# Mutations in a minibinder against a Pseudomonadota transmembrane protein

The target is a transmembrane protein from Pseudomonadota, possibly just one domain of it.

Target sequence: MHTRTKKILDFWFKETPPKKRFQRHKDFDALIKKNFLKDYELAGSNEYDDWQDSPLGSLALVILFDQFSRNMFRDDPKAFIQDHKARLIVNDSVYAGFLDEMDQDQRLFMILPLIHSEEITDHDMAYYLLDKFLKDHPGLISIKKSWKDHTLVIKKFHRYPHRNLVLVRKSTPEEIEFLAQPNSSW

Starting binder sequence: MTREKHALVRRLSGEVIEGIQALLREAQRRGPESEEGPRLEREAFELLDRAVPFFAELRARLA

The structures and binding outcomes here all come from prediction, and none has been measured.

## D49F

Binder D49, on helix 2, packs against target Y128, hydrogen bonds to it and forms a salt bridge with target K132. Changing it to phenylalanine is predicted to be very damaging, and the variant has no reliable modelled position on the target. A phenyl ring can supply neither the hydrogen bond nor the negative charge, so those polar contacts probably matter more here than extra hydrophobic surface. The starting design remains the current lead.

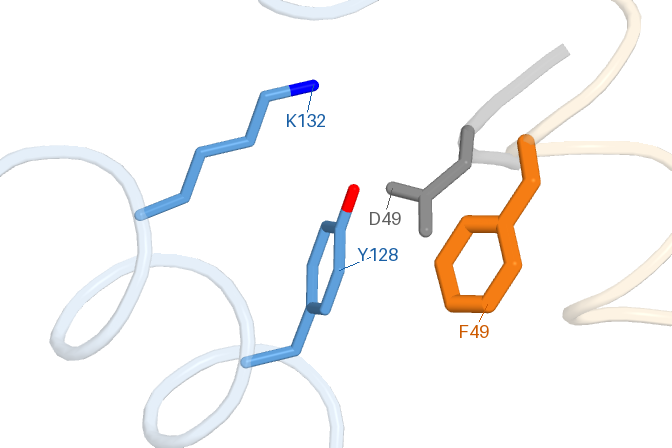
Binder D49F beside target Y128 and K132, with the old side chain in gray, the new one in orange and target residues in blue. Dashes in these pictures mark polar contacts in a single prediction; some don't hold up in repeat predictions, and the text doesn't count them.

## R10H

On helix 1, binder R10 makes a salt bridge with target D53 and rests against target D92. With histidine in its place, the variant ranks far lower than the current lead, and no convincing complex emerges. Histidine is shorter than arginine and mostly uncharged at neutral pH, so it likely lacks both the reach and the charge for this acidic patch.

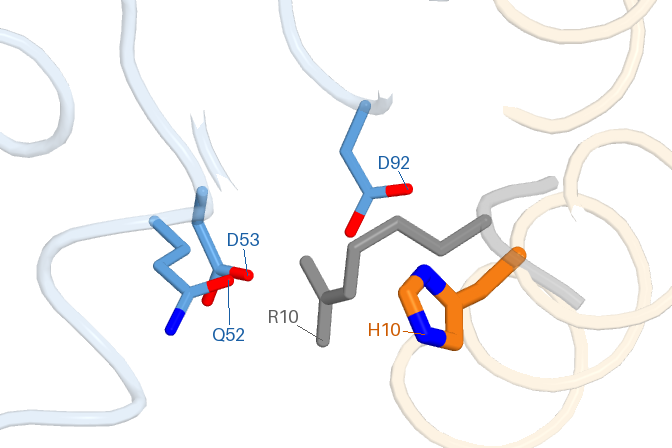
Binder R10H with target Q52, D53 and D92.

## I17V

Valine trims one carbon from binder I17, a helix 1 residue lying against target N91 and Y95. The mutation is predicted to be tolerated, with no real gain, so it is not kept. V17 touches the same two residues, while binder D49 stops packing against target Y128. The extra carbon of isoleucine appears to contribute little.

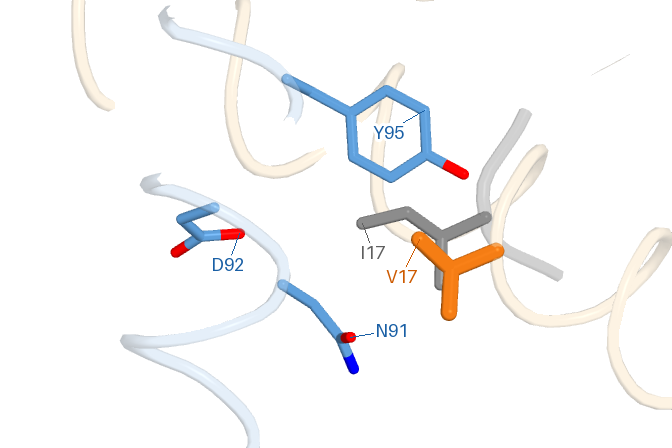
Binder I17V near target N91, D92 and Y95.

## S13T

Binder S13 sits on helix 1 against target Y95, and threonine adds a methyl group while retaining the hydroxyl. This variant ranks about level with the current lead, which stays unchanged. T13 still meets Y95. Elsewhere, binder V52 picks up target V94 and binder R10 loses its salt bridge to target D53. The methyl seems to fit, and the more distant changes may offset each other.

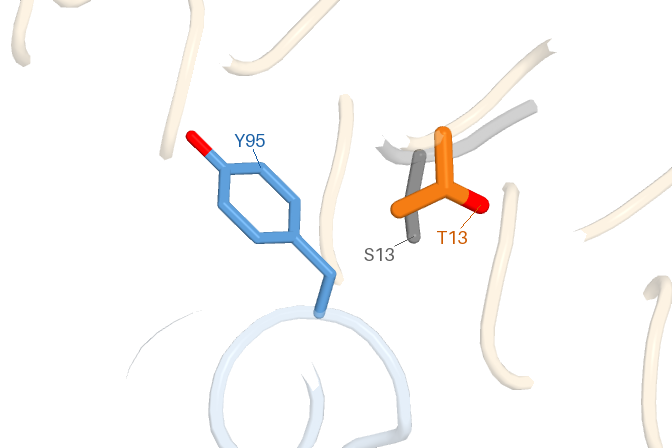
Binder S13T next to target Y95.

## R10Y

Here tyrosine replaces binder R10, the arginine that pairs with target D53 and contacts target D92. The result is a much poorer predicted binder that cannot be placed on the target with confidence. Tyrosine is longer than histidine and can donate a hydrogen bond, but it carries no positive charge. Together, the two substitutions suggest that this site needs a flexible, cationic side chain.

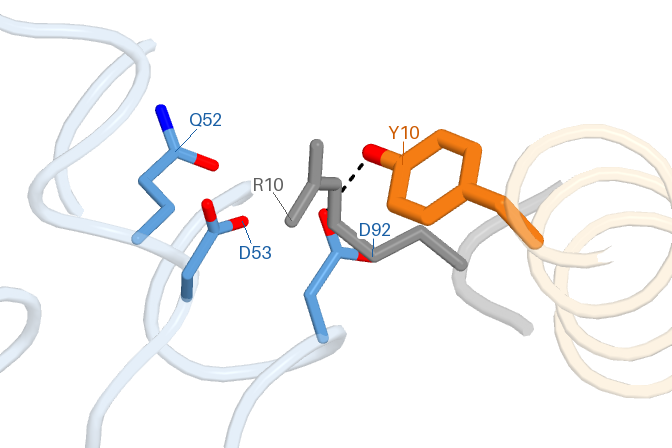
Binder R10Y with target Q52, D53 and D92.

## R3H

Near the start of helix 1, binder R3 lies against target D50 and forms a salt bridge with it. Histidine at this position is expected to help a great deal, and R3H becomes the current lead.

H3 packs against both D50 and D53 of the target and hydrogen bonds to D53. The gain comes despite the loss of the D50 salt bridge and of a hydrogen bond between binder Q21 and target T121. A plausible reading is that the compact ring fits these aspartates more snugly, with less flexibility to give up on binding.

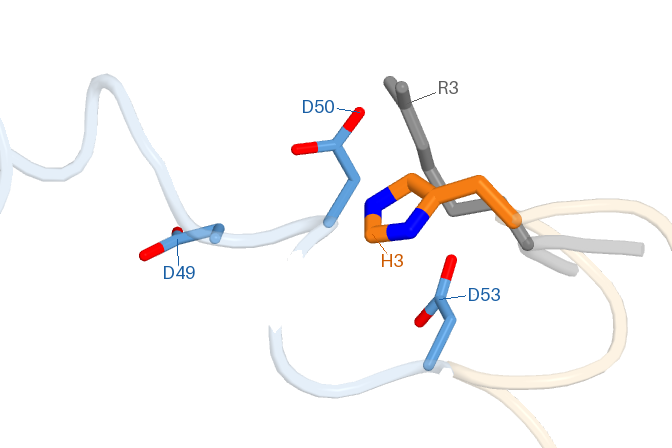
Binder R3H beside target D49, D50 and D53.

## F45Y

In the current lead, binder F45 on helix 2 packs against target M125 and Y128. Adding a hydroxyl to make tyrosine is expected to hurt badly. Y45 keeps the Y128 contact and hydrogen bonds to the backbone of target D124, but it loses M125. Satisfying the hydroxyl may draw the ring away from the methionine, trading useful hydrophobic packing for a less valuable polar contact.

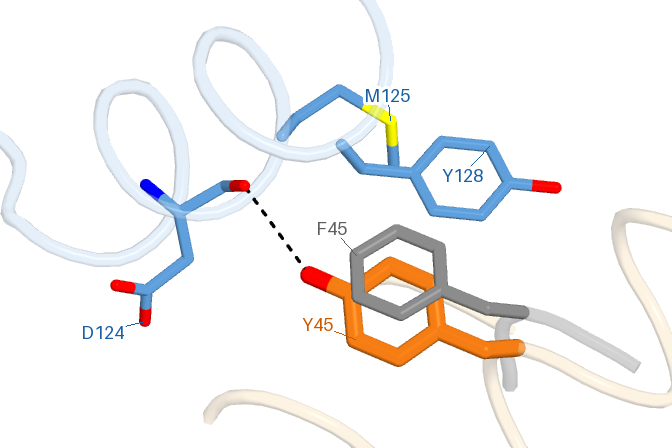
Binder F45Y among target D124, M125 and Y128.

## I20Y

Binder I20, on helix 1, is one of several side chains resting on target Y95. The tyrosine variant ranks far below the current lead. Y20 contacts target M125 instead, and binder V16 now touches Y95. The larger ring probably cannot occupy the space that isoleucine fills, and the rearranged packing seems a poor substitute.

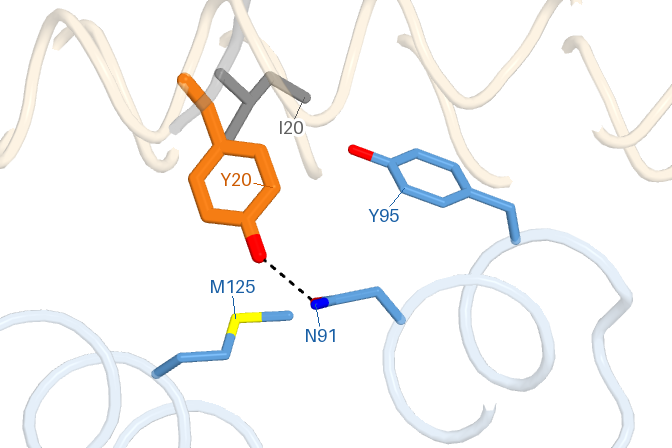
Binder I20Y with target N91, Y95 and M125.

## R25S

Binder R25, on helix 1, only grazes target T121. Shortening it to serine gives a poorer predicted binder, so arginine stays. S25 is just as marginal to the interface, and the contacts do not explain the drop. Serine's weaker preference for helices could contribute, as could the loss of positive charge near an acidic surface.

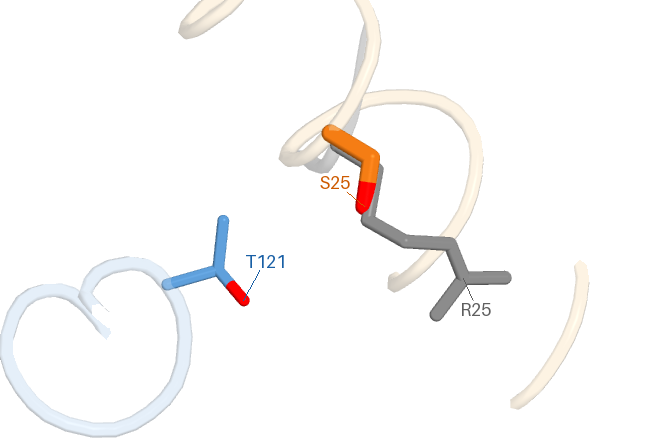
Binder R25S near target T121.

## R59I

Toward the end of helix 2, binder R59 leans on target A96. Isoleucine here is predicted to be highly damaging, leaving no trustworthy bound arrangement to inspect. A hydrophobic residue might look like a natural partner for alanine, but a short, branched side chain may be unable to span the gap. It also gives up arginine's charge and its ability to donate hydrogen bonds to backbone carbonyls.

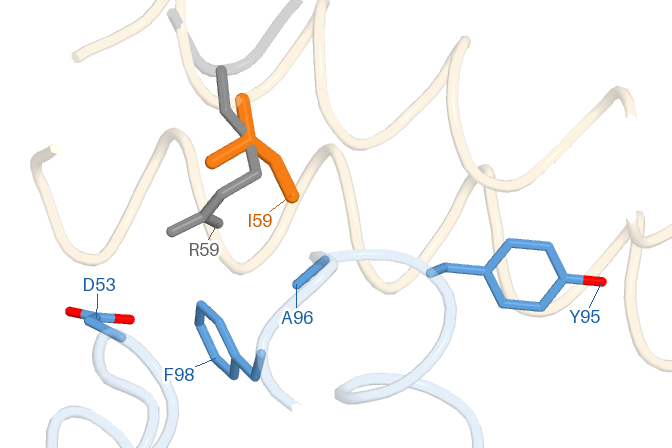
Binder R59I with target D53, Y95, A96 and F98.

## Q28Y

Binder Q28 lies at the far end of helix 1, touching target I120. Replacing it with tyrosine leaves the ranking essentially unchanged, and the mutation is not carried forward. Y28 also packs against I120, and the hydrogen bond from binder Q21 to target T121 returns. This edge of the interface apparently has room for a ring but little use for one.

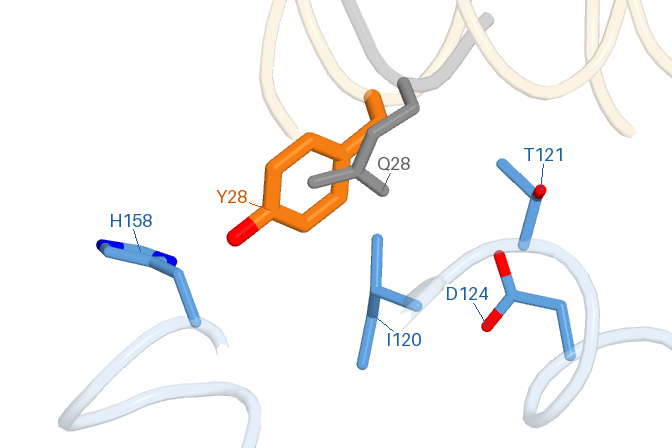
Binder Q28Y with target I120, T121, D124 and H158.

## Q21E

In the current lead, binder Q21 on helix 1 makes only glancing contact with target N91, T121, D122 and M125. Glutamate, similar in shape but negatively charged, is expected to hurt. E21 does gain a hydrogen bond to N91. The likely cost is a carboxylate close to target D122, where repulsion and partial loss of surrounding water could outweigh that bond.

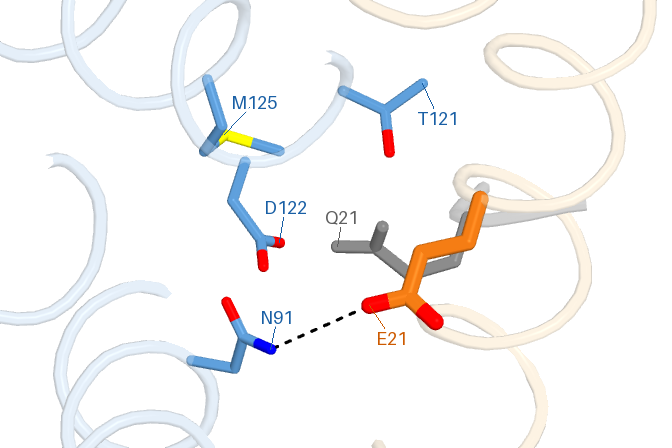
Binder Q21E among target N91, T121, D122 and M125.

## E41M

Binder E41, on helix 2, sits close to target D124, which is also negatively charged. Methionine here is predicted to be advantageous, making R3H/E41M the current lead.

M41 packs against D124, binder Q28 gains a hydrogen bond to that same aspartate, and binder Q21 recovers its bond to target T121. Relief of charge repulsion is the simplest explanation, although this variant cannot separate the benefit of removing glutamate from that of adding methionine.

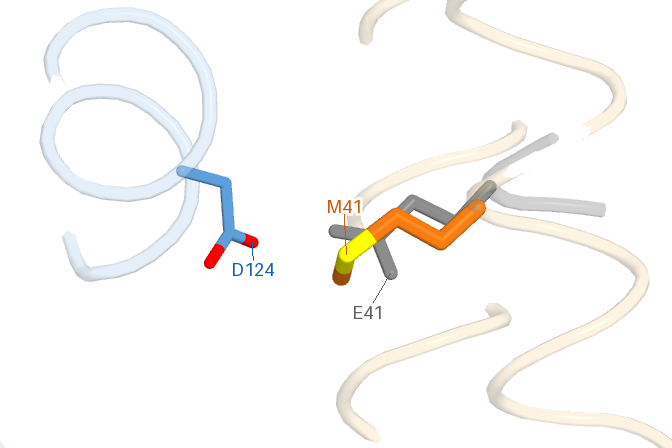
Binder E41M beside target D124.

## I17L

Leucine keeps the size of binder I17 but moves the branch point of the side chain that meets target N91 and Y95. The variant is neither a better nor a poorer predicted binder, and the current lead stands. L17 retains both contacts, while binder V16 takes over from binder I20 in touching Y95. As with valine, the exact aliphatic shape seems to matter little.

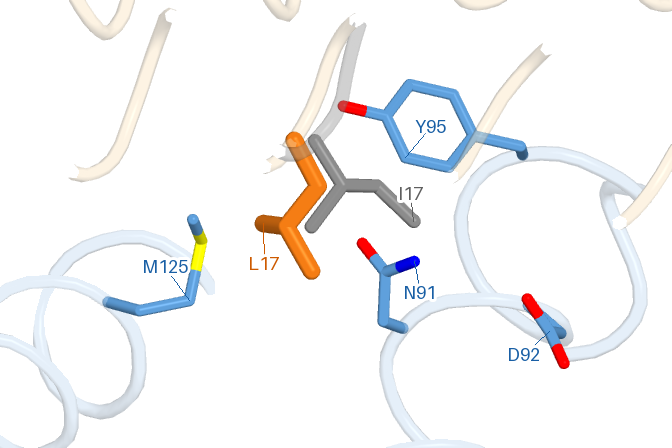
Binder I17L with target N91, D92, Y95 and M125.

## L24E

Binder L24, on helix 1, packs against target T121. With glutamate there, the design ranks much lower. E24 only brushes target T121 and M125, and contacts are lost far along the helix: binder H3, R10 and S13 stop packing against target D49, D92 and Y95, respectively.

New contacts from binder Q28, M41 and D49 to target E119, T121 and Y128 do not compensate. A carboxylate is probably unwelcome on this partly hydrophobic patch near target D124, and it may shift the whole binder.

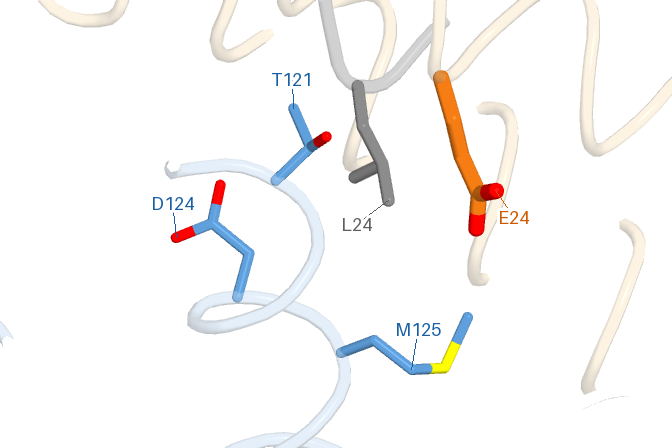
Binder L24E near target T121, D124 and M125.

## H3A

Binder H3 touches target D49, D50 and D53 in the current lead and hydrogen bonds to D53. Cutting it back to alanine is predicted to be severely damaging. A3 makes no consistent contact with the target. Binder H6 gains a hydrogen bond to target D53, but binder R10 loses its salt bridge there, and binder R59 loses its bond to the backbone of target Y95.

This suggests that the benefit of R3H comes from the histidine itself, beyond simply removing arginine, and that the ring helps hold other contacts in place.

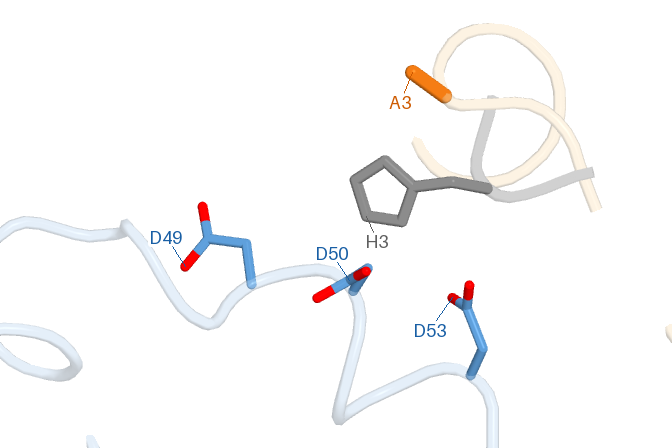
Binder H3A with target D49, D50 and D53.

## I17H

This mutation puts a polar ring in place of binder I17, which packs against target N91 and Y95. The variant is a better predicted binder and becomes the current lead.

H17 preserves both packing contacts, hydrogen bonds to both residues and also reaches target M125. In addition, binder R10 gains contact with target Q52, and binder L24 with M125. Since valine and leucine make little difference, the gain likely reflects histidine's ability to engage the asparagine amide and tyrosine hydroxyl while still filling the space.

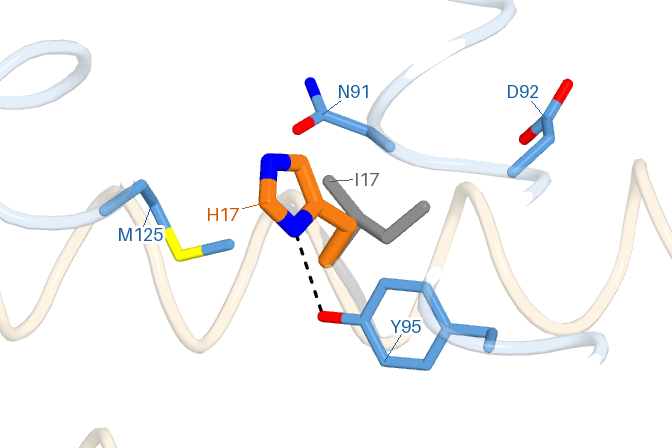
Binder I17H among target N91, D92, Y95 and M125.

## L24Y

Binder L24 now lies against target T121, D124 and M125. Enlarging it to tyrosine is expected to hurt, so leucine is retained. Y24 keeps T121 and M125 but loses D124. Binder Q21 loses its hydrogen bond to T121, and binder I20 and L48 come away from target Y95 and V94, respectively, although binder V52 gains contact with both. The ring is probably too bulky to fit without disturbing the surrounding packing.

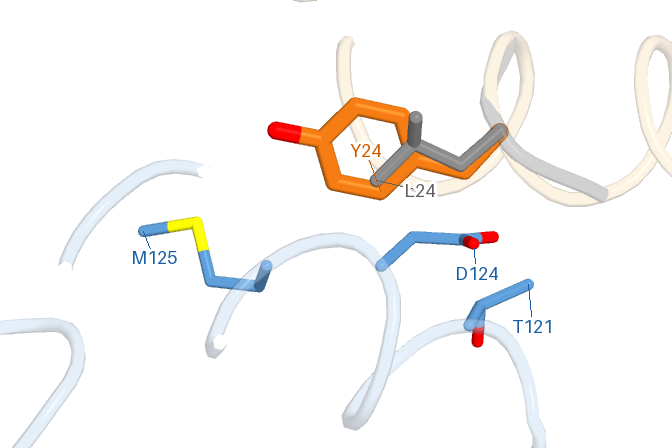
Binder L24Y beside target T121, D124 and M125.

## R3H/I17H/E41M

The best design overall carries R3H/I17H/E41M. It ranks far higher than the starting design, and its interface is predicted with confidence.

Final binder sequence: MTHEKHALVRRLSGEVHEGIQALLREAQRRGPESEEGPRLMREAFELLDRAVPFFAELRARLA

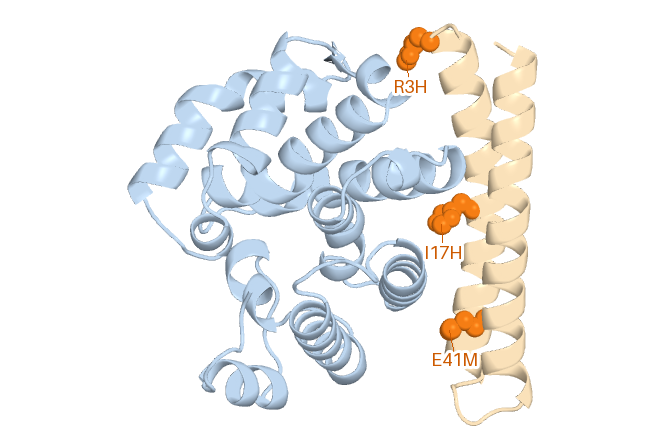
The whole final complex, with the target in pale blue, the binder in pale orange and the side chains changed by R3H/I17H/E41M as orange spheres.

## What this target wants from a binder

At the acidic patch around target D50 and D53, the predictions favor histidine at binder position 3 and arginine at position 10. Charge matching alone is an incomplete guide: histidine far outranks arginine at the first site, and the order reverses at the second.

Around target Y95 and M125, they favor close hydrophobic packing from binder I20, L24 and F45. Binder L48, A51 and F55 also contact Y95, though no variant tests them. Position 17 does best with histidine, which both packs and hydrogen bonds, while position 13 accepts serine or threonine.

Toward the edges, the preferred arrangement has binder D49 paired with target Y128 and K132, binder R59 reaching the backbone of target Y95 and A96, and a neutral methionine at binder position 41 beside target D124. Arginine is preferred to serine at position 25, and position 28 takes glutamine or tyrosine.

The predictions argue against glutamate at binder positions 21, 24 and 41, near the target's D122 and D124, and against tyrosine at 20, 24 and 45. They also disfavor stripping the side chain at position 3 or trading the charged residues at 49 and 59 for hydrophobic ones. A new hydrogen bond is no guarantee of improvement, as F45Y and Q21E show. It appears to help when packing is preserved and no unfavorable charge comes with it.